Reading a Binder Interface on YtxJ, One Mutant at a Time

The target is YtxJ, a bacillithiol system redox-active protein from Flavobacteriales; the sequence shown may be one domain of it. The binder is a 90-residue helical miniprotein.

Target sequence: MGLFSNKQKTAFPWVKLTSSEQLQELLQSSETKPVLLFKHSTRCSISSMALNRFENQMDPEKATCVYLDLLVYRSLSNEIEALTGVQHQSPQAILISNHKVIYTETHNGISASDILKLI
Starting design: SARLRRILADAAEALRHARKNLSPEQQREFARALLGALRSGSIEVARRSREFLLRQAREQDDPEAESTWEMGASVLTQFIRYLEAEAAAQ

Predicted structure:
Amino acid sequence: MGLFSNKQKTAFPWVKLTSSEQLQELLQSSETKPVLLFKHSTRCSISSMALNRFENQMDPEKATCVYLDLLVYRSLSNEIEALTGVQHQSPQAILISNHKVIYTETHNGISASDILKLI
Amino acid sequence: SARLRRILADAAEALRHARKNLSPEQQREFARALLGALRSGSIEVARRSREFLLRQAREQDDPEAESTWEMGASVLTQFIRYLEAEAAAQ
């Protein structure tokens, strides 16, 4: 197994979202650097496939990449929906810049290359 | 078109997940909604079918089943965008 072929998935510099206070801090930080929220369900193969594809294509220096574990923190996904108007789905990627949603996709629509074109 | 071919490939993938993750009755409802919308070529039909698929997703306790229904809705989102682009080009 080639170490480089896997890109060391666990090395992707995710910020783990675990609280409402942290969500507010991340939204504030979107004034200076785009924030990419990635909603993931760890017991869902569709979600795992989308996460792996995203990690392999995304440049983590271009955005603050934020991971939301939906099995533990579904309530934070509901809060994101209330704040952004983007209906919860899983897997889902939401890109925020200056407090505005500039990209949202789900499932096979999630594309790191499309995200990178926006920032 | 390459865009339509990708949408149809994603539909086939969604149907494979439905066969794996949904009951036989749910598989039939999923296929009827998804394939019916694609066959119709109608933005209005596709929007109604997408709403149906999302309602089914909200009724699921199992994350795999929930995401399967949502994947069907995601295919129709791309199809609606495709149809809107086609209409704008006329």

Every structure and every outcome below is a computed prediction; nothing here was measured in an assay.

The starting design sits on the target mainly through its helix 4, with help from helix 1. Near the start of helix 4, binder Glu64 hydrogen-bonds to target Ser45, and Glu66 forms a salt bridge with target Arg74. Further along, Ser67 and Glu70 reach the loop around target Ser90, Met71 lies against Ile46 and His107, and Ser74 meets Thr106. Gln78 and Arg81 both engage target Glu105. From helix 1, Asp10 and Glu13 hydrogen-bond to target Asn108, while His17 rests on Ile46. Each mutant below is compared with the working design, meaning the best one so far.

1. Q: The mutant carries R58F and P63E. In the working design, binder Arg58 (helix 3) lightly grazes target Gln87, and Pro63, at the start of helix 4, makes slight contact with Ser41, Arg43, Cys44 and Leu71. Does the pair help?
A: The mutant is a poorer predicted binder, and the working design stays unchanged. Phe58 has no steady contact, while Glu63 gains a hydrogen bond to target Ser41. One likely cost is placing a charged side chain where proline met Cys44 and Leu71, but the two mutations are not separated.

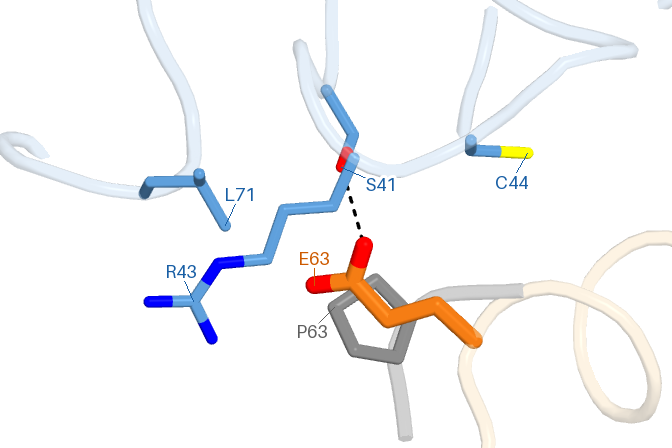
Close-up of P63E with target Ser41, Arg43, Cys44 and Leu71; the old side chain is gray, the new one orange and the target's residues blue. Only one of the repeated predictions is pictured each time, with dashes for its possible hydrogen bonds; some don't hold up in repeat predictions, and the text doesn't count them.

2. Q: Here the mutations are R50H and Q78L. Binder Arg50 (helix 3) only brushes target Gln89, whereas Gln78 (helix 4) hydrogen-bonds to Glu105. What does the calculation make of them?
A: It disfavors the mutant, so neither mutation is kept. Neither new side chain holds a steady contact, and nearby Ser74 loses a hydrogen bond to target Thr106. Leucine cannot hydrogen-bond through its side chain, which probably hurts beside an acidic residue, though R50H may share the blame.

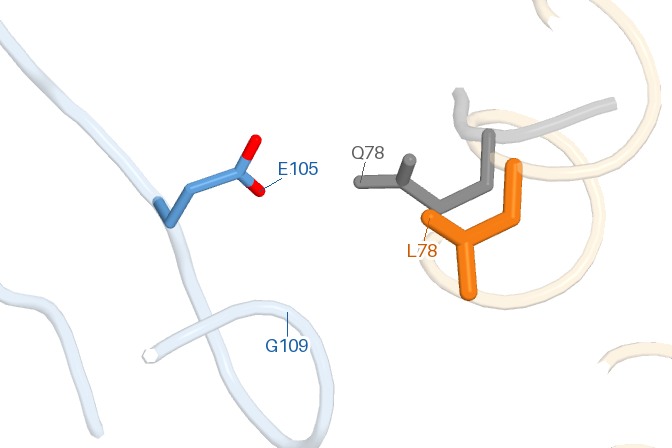
Close-up of Q78L with target Glu105 and Gly109.

3. Q: M71Q and Q78M come together, both on helix 4. Binder Met71 lies against target Ile46 and His107; Gln78 hydrogen-bonds to Glu105. Is the exchange worthwhile?
A: Predicted affinity is about the same, and the working design is not replaced. Gln71 still rests on His107 and its backbone now hydrogen-bonds to that residue, but the contact with Ile46 is gone. Met78 loses the bond to Glu105 and just grazes Gly109. Gains and losses may roughly cancel.

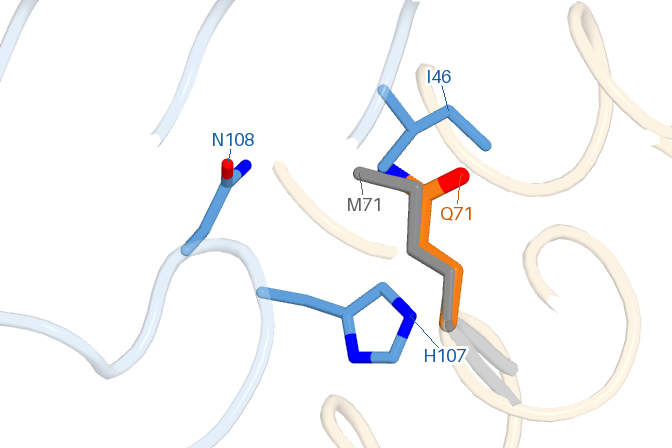
Close-up of M71Q with target Ile46, His107 and Asn108.

4. Q: L54Y is a single mutation on helix 3. Binder Leu54 makes only slight contact with target Gln87 and Gln89. Does a larger, aromatic residue change the picture?
A: Essentially not: the mutant scores level with the working design, which stays as it was. Tyr54 does lie more fully against Gln87 and Gln89, and its side chain hydrogen-bonds to the backbone of His88. Why these added contacts bring no predicted gain is not clear from the interface.

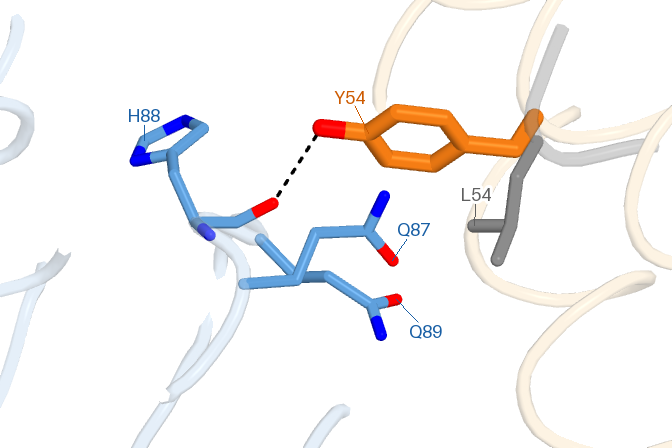
Close-up of L54Y with target Gln87, His88 and Gln89.

5. Q: Q78H stands alone. Binder Gln78, late in helix 4, hydrogen-bonds to target Glu105. What happens when histidine takes its place?
A: This mutation is expected to enhance affinity, and His78 joins the working design. The hydrogen bond to Glu105 is still there, so the contact list barely distinguishes the two. A possible reason is that histidine can carry a positive charge, which would suit an acidic neighbor.

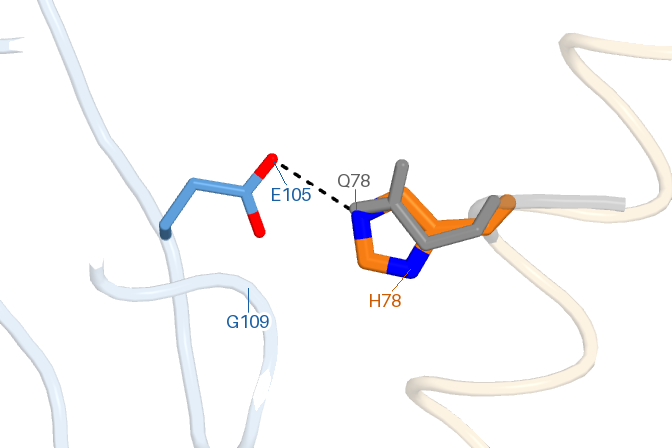
Close-up of Q78H with target Glu105 and Gly109.

6. Q: E70V and S74T are made together on helix 4. Binder Glu70 lies on target Gln89 and its side chain hydrogen-bonds to the backbone of Ser90; Ser74 hydrogen-bonds to Thr106 and rests on His107. Can the interface absorb both?
A: A large predicted loss follows, and both mutations are dropped. The model finds no placement it can trust, so no new contacts can be read. Valine cannot replace the hydrogen bond made by Glu70, a plausible part of the loss; the share due to S74T is unknown.

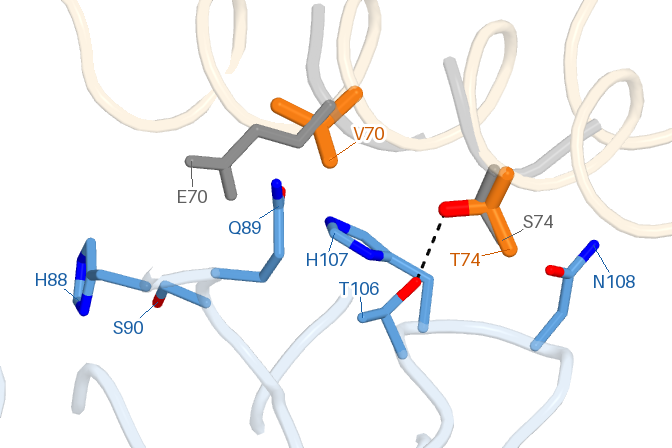
Close-up of S74T and E70V with target His88, Gln89, Ser90, Thr106, His107 and Asn108.

7. Q: Three mutations arrive at once: R50K, E64V and E70L. Binder Arg50 brushes target Gln89. Glu64 touches Cys44 and Ser45 and hydrogen-bonds to both the side chain and the backbone of Ser45. Glu70 contacts Gln89 and bonds to the backbone of Ser90. How does the trio fare?
A: It falls far below the working design, which is retained. Again the predicted pose is too uncertain to yield contacts. Two acids that hydrogen-bond to the target have become greasy residues, which likely matters, but the trio cannot say which change costs most.

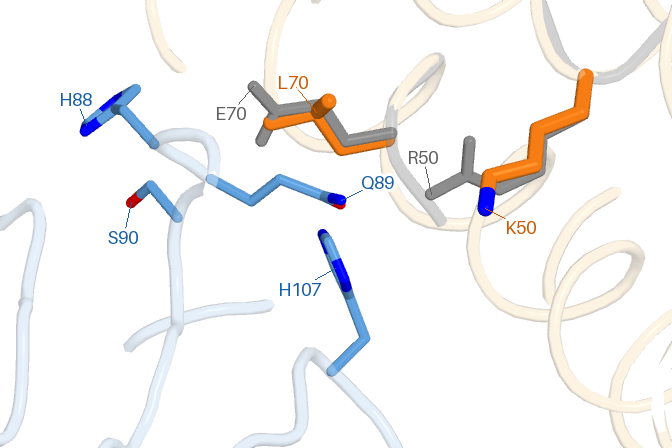
Close-up of E70L and R50K, laid onto the earlier design's pose, with target His88, Gln89, Ser90 and His107.

8. Q: E66R and S67D are neighbors on helix 4. Binder Glu66 forms a salt bridge with target Arg74. Ser67 touches Ile46, and hydrogen-bonds to the backbone of Ser90 and to His107, the latter through its own backbone as well. What do the two do together?
A: They are strongly disfavored by the calculation and are not carried forward. No reliable pose emerges. Arg66 would place positive charge near the positive charge of Arg74, a likely source of repulsion; whether Asp67 also does harm cannot be told.

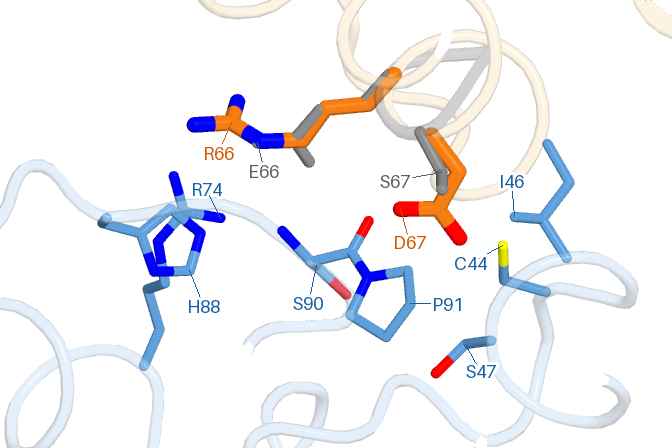
Close-up of S67D and E66R, laid onto the earlier design's pose, with target Cys44, Ile46, Ser47, Arg74, His88, Ser90 and Pro91.

9. Q: H17F on helix 1 is paired with M71F on helix 4. Binder His17 rests on target Ile46, and Met71 touches Ile46 and His107. Do two phenylalanines suit this patch?
A: The mutant scores above the working design and replaces it, so both are kept. Phe17 still lies on Ile46. Phe71 contacts His107 and Asn108, with a backbone hydrogen bond to His107, and binder Asp10 gains contact with Asn108. Large aromatic side chains probably cover this surface well, though the two are not tested apart.

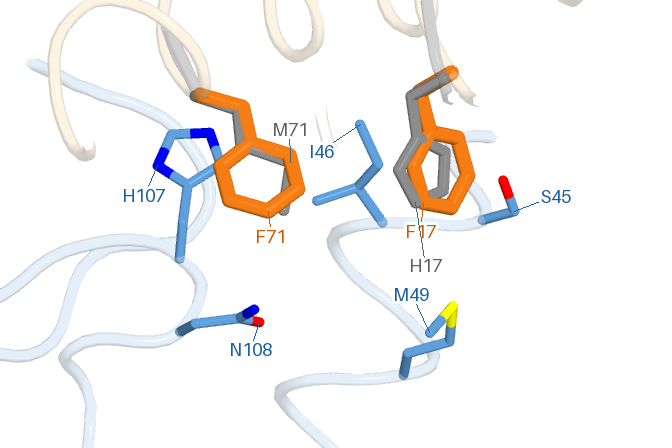
Close-up of M71F and H17F with target Ser45, Ile46, Met49, His107 and Asn108.

10. Q: E64H is made by itself. Binder Glu64 touches target Cys44 and Ser45 and hydrogen-bonds to Ser45 through both that residue's side chain and its backbone. Could histidine do the same job?
A: Apparently not, since the predicted loss is large and Glu64 stays. His64 merely grazes Arg43, the bonds to Ser45 disappear, and binder Pro63 loses its contact with Leu71. The missing hydrogen bonds are the likeliest reason, and with one mutation the effect belongs to position 64.

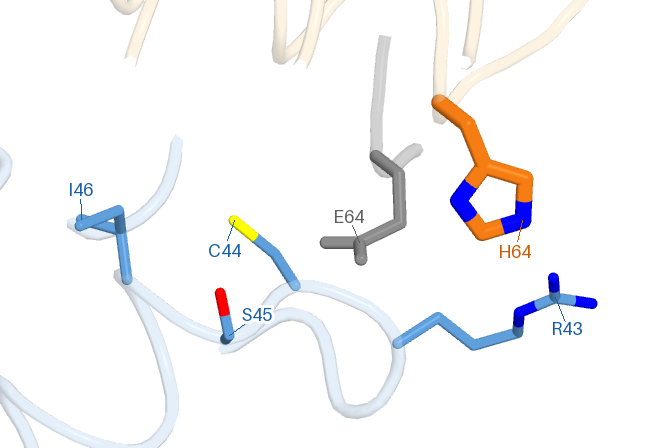
Close-up of E64H with target Arg43, Cys44, Ser45 and Ile46.

11. Q: E13Q on helix 1 is combined with H78Q on helix 4, which restores the original residue there. Binder Glu13 hydrogen-bonds to target Asn108, and His78 to Glu105. Does the combination hold up?
A: The working design remains ahead, as this mutant is expected to reduce affinity. Yet both glutamines keep their predecessors' hydrogen bonds, and Ser74 even gains one to the backbone of Thr106. Contacts therefore do not explain the drop; losing a histidine that may carry positive charge near Glu105 is one possibility.

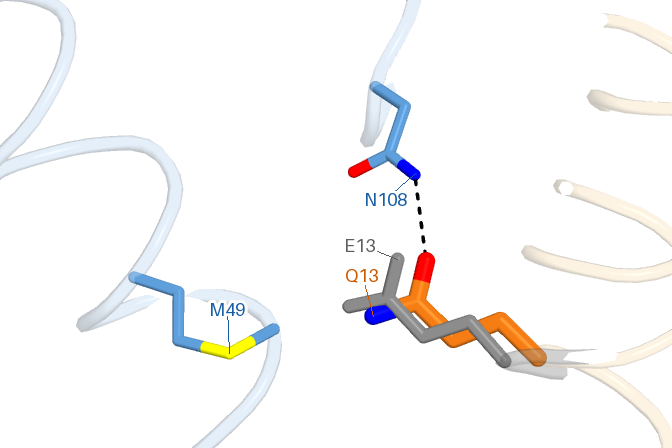
Close-up of E13Q with target Met49 and Asn108.

12. Q: E66S removes a charge from helix 4. Binder Glu66 forms a salt bridge with target Arg74. How much does the prediction depend on it?
A: Very little, it seems: the mutant comes out about even, and the working design keeps Glu66. Ser66 makes no steady contact with the target. The salt bridge is probably worth little on balance here, perhaps because pairing charges means stripping them of water.

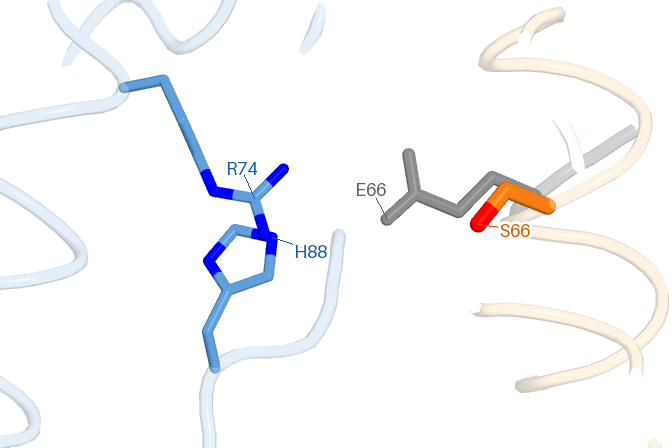
Close-up of E66S with target Arg74 and His88.

13. Q: E13Q returns, now with S67E. Binder Glu13 hydrogen-bonds to target Asn108; Ser67 bonds to the backbone of Ser90 and to His107, using its own backbone for one of the bonds to His107. What does the longer acid at 67 bring?
A: There is a predicted gain, and both mutations enter the working design. Gln13 keeps the bond to Asn108. Glu67 hydrogen-bonds to Ser41, Ser47 and Ser90, and to the backbone of Ser47, while its own backbone still bonds to His107. Its greater length and its charge probably suit this serine-rich pocket, though E13Q may contribute.

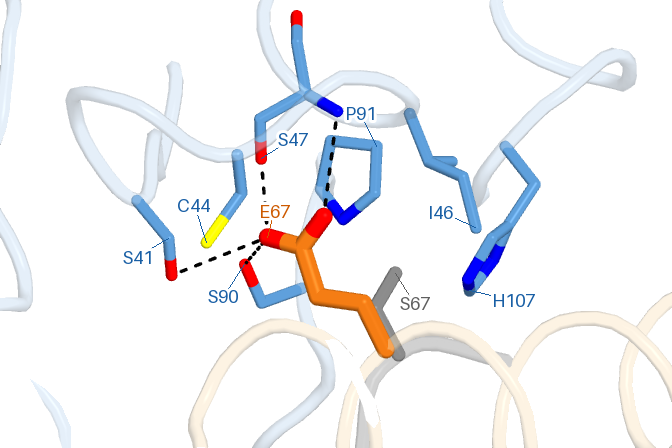
Close-up of S67E with target Ser41, Cys44, Ile46, Ser47, Ser90, Pro91 and His107.

14. Q: R50V and A65V both introduce valine. Binder Arg50 (helix 3) slightly touches target Gln89, and Ala65 (helix 4) has no steady contact. Does either matter?
A: Together they make a poorer predicted binder, and the working design is unchanged. Neither valine holds a steady contact with the target. So little touches the target at these positions, before or after, that the interface offers no clear explanation.

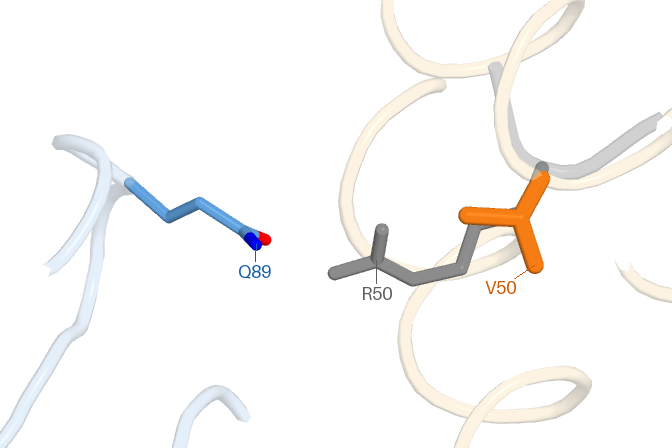
Close-up of R50V with target Gln89.

15. Q: P63V and E70N are both on helix 4. Binder Pro63 rests on target Leu71; Glu70 lies on Gln89 and hydrogen-bonds to the backbone of Ser90. Is a shorter, uncharged polar residue enough at 70?
A: The pair is far worse by prediction, and neither is retained. Val63 contacts Cys44 and Leu71, but Asn70 only skims Gln89 and His107. Leu54 also loses Gln89, and Glu67 and Phe71 lose their backbone bonds to His107. Asparagine's shorter reach is a likely factor, with P63V not ruled out.

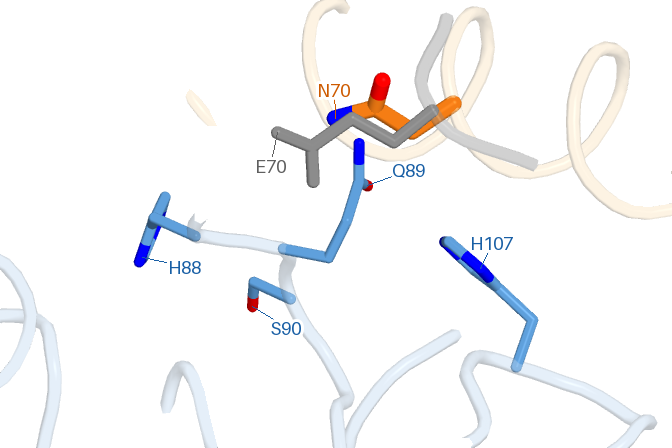
Close-up of E70N with target His88, Gln89, Ser90 and His107.

16. Q: S49T, A57G and E59L all fall on helix 3. None of binder Ser49, Ala57 or Glu59 has a steady contact with the target. Can such mutations register at all?
A: They do: the trio is favored by the calculation and joins the working design. Thr49, Gly57 and Leu59 make no steady contact either, so the interface does not show where the gain comes from or which mutation supplies it.

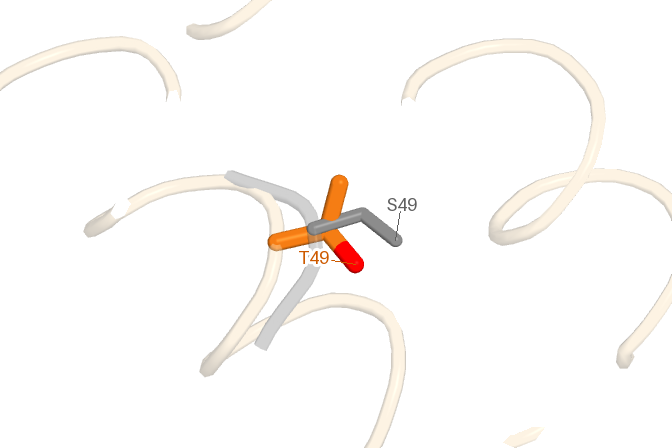
Close-up of S49T, with no target residue close enough to be drawn.

The overall best is this last working design, with Gln13, Phe17, Thr49, Gly57, Leu59, Glu67, Phe71 and His78 in place of the original residues. It is predicted to bind far better than the starting design, with a confident modelled interface.

Final design: SARLRRILADAAQALRFARKNLSPEQQREFARALLGALRSGSIEVARRTREFLLRQGRLQDDPEAEETWEFGASVLTHFIRYLEAEAAAQ

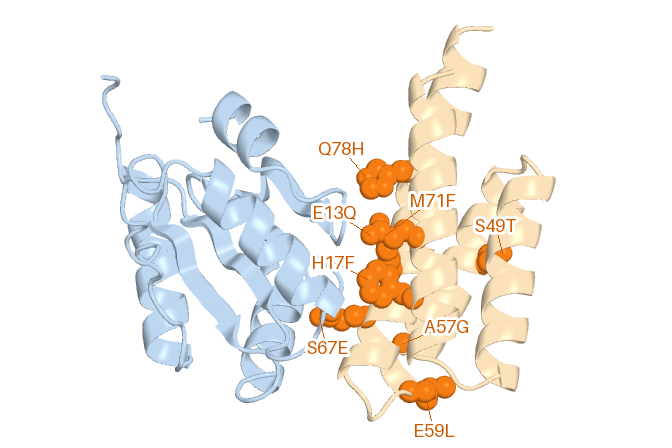
The whole final complex, target pale blue and binder pale orange, with the side chains that differ from the start as orange spheres.

What does this target want from a binder? The predictions favor a helix 4 that carries most of the interface. Position 64 wants glutamate for target Ser45: histidine alone is very costly there. Position 70 also seems to want glutamate, to reach the backbone of Ser90; valine, leucine and asparagine all appear in badly ranked mutants, though always with other mutations. At 67, glutamate is favored among the target's serines, while aspartate appears only in a failed pair with E66R. Position 66 tolerates serine, but arginine facing Arg74 is a risk.

Around Ile46, His107 and Asn108, the predictions favor aromatic residues at 17 and 71, tested only as a pair. Opposite Glu105, histidine is the best choice seen at 78, and leucine is best avoided. Position 13 can be glutamine, keeping a polar partner for Asn108. Asp10 and Arg81 hold polar contacts but were never varied. Proline at 63 and serine at 74 are sensible to keep, since their replacements appear only in poorer mutants, never alone. Extra contact at 54 brings no predicted benefit, and the helix 3 changes at 49, 57 and 59 are a reminder that a gain need not come from a visible contact.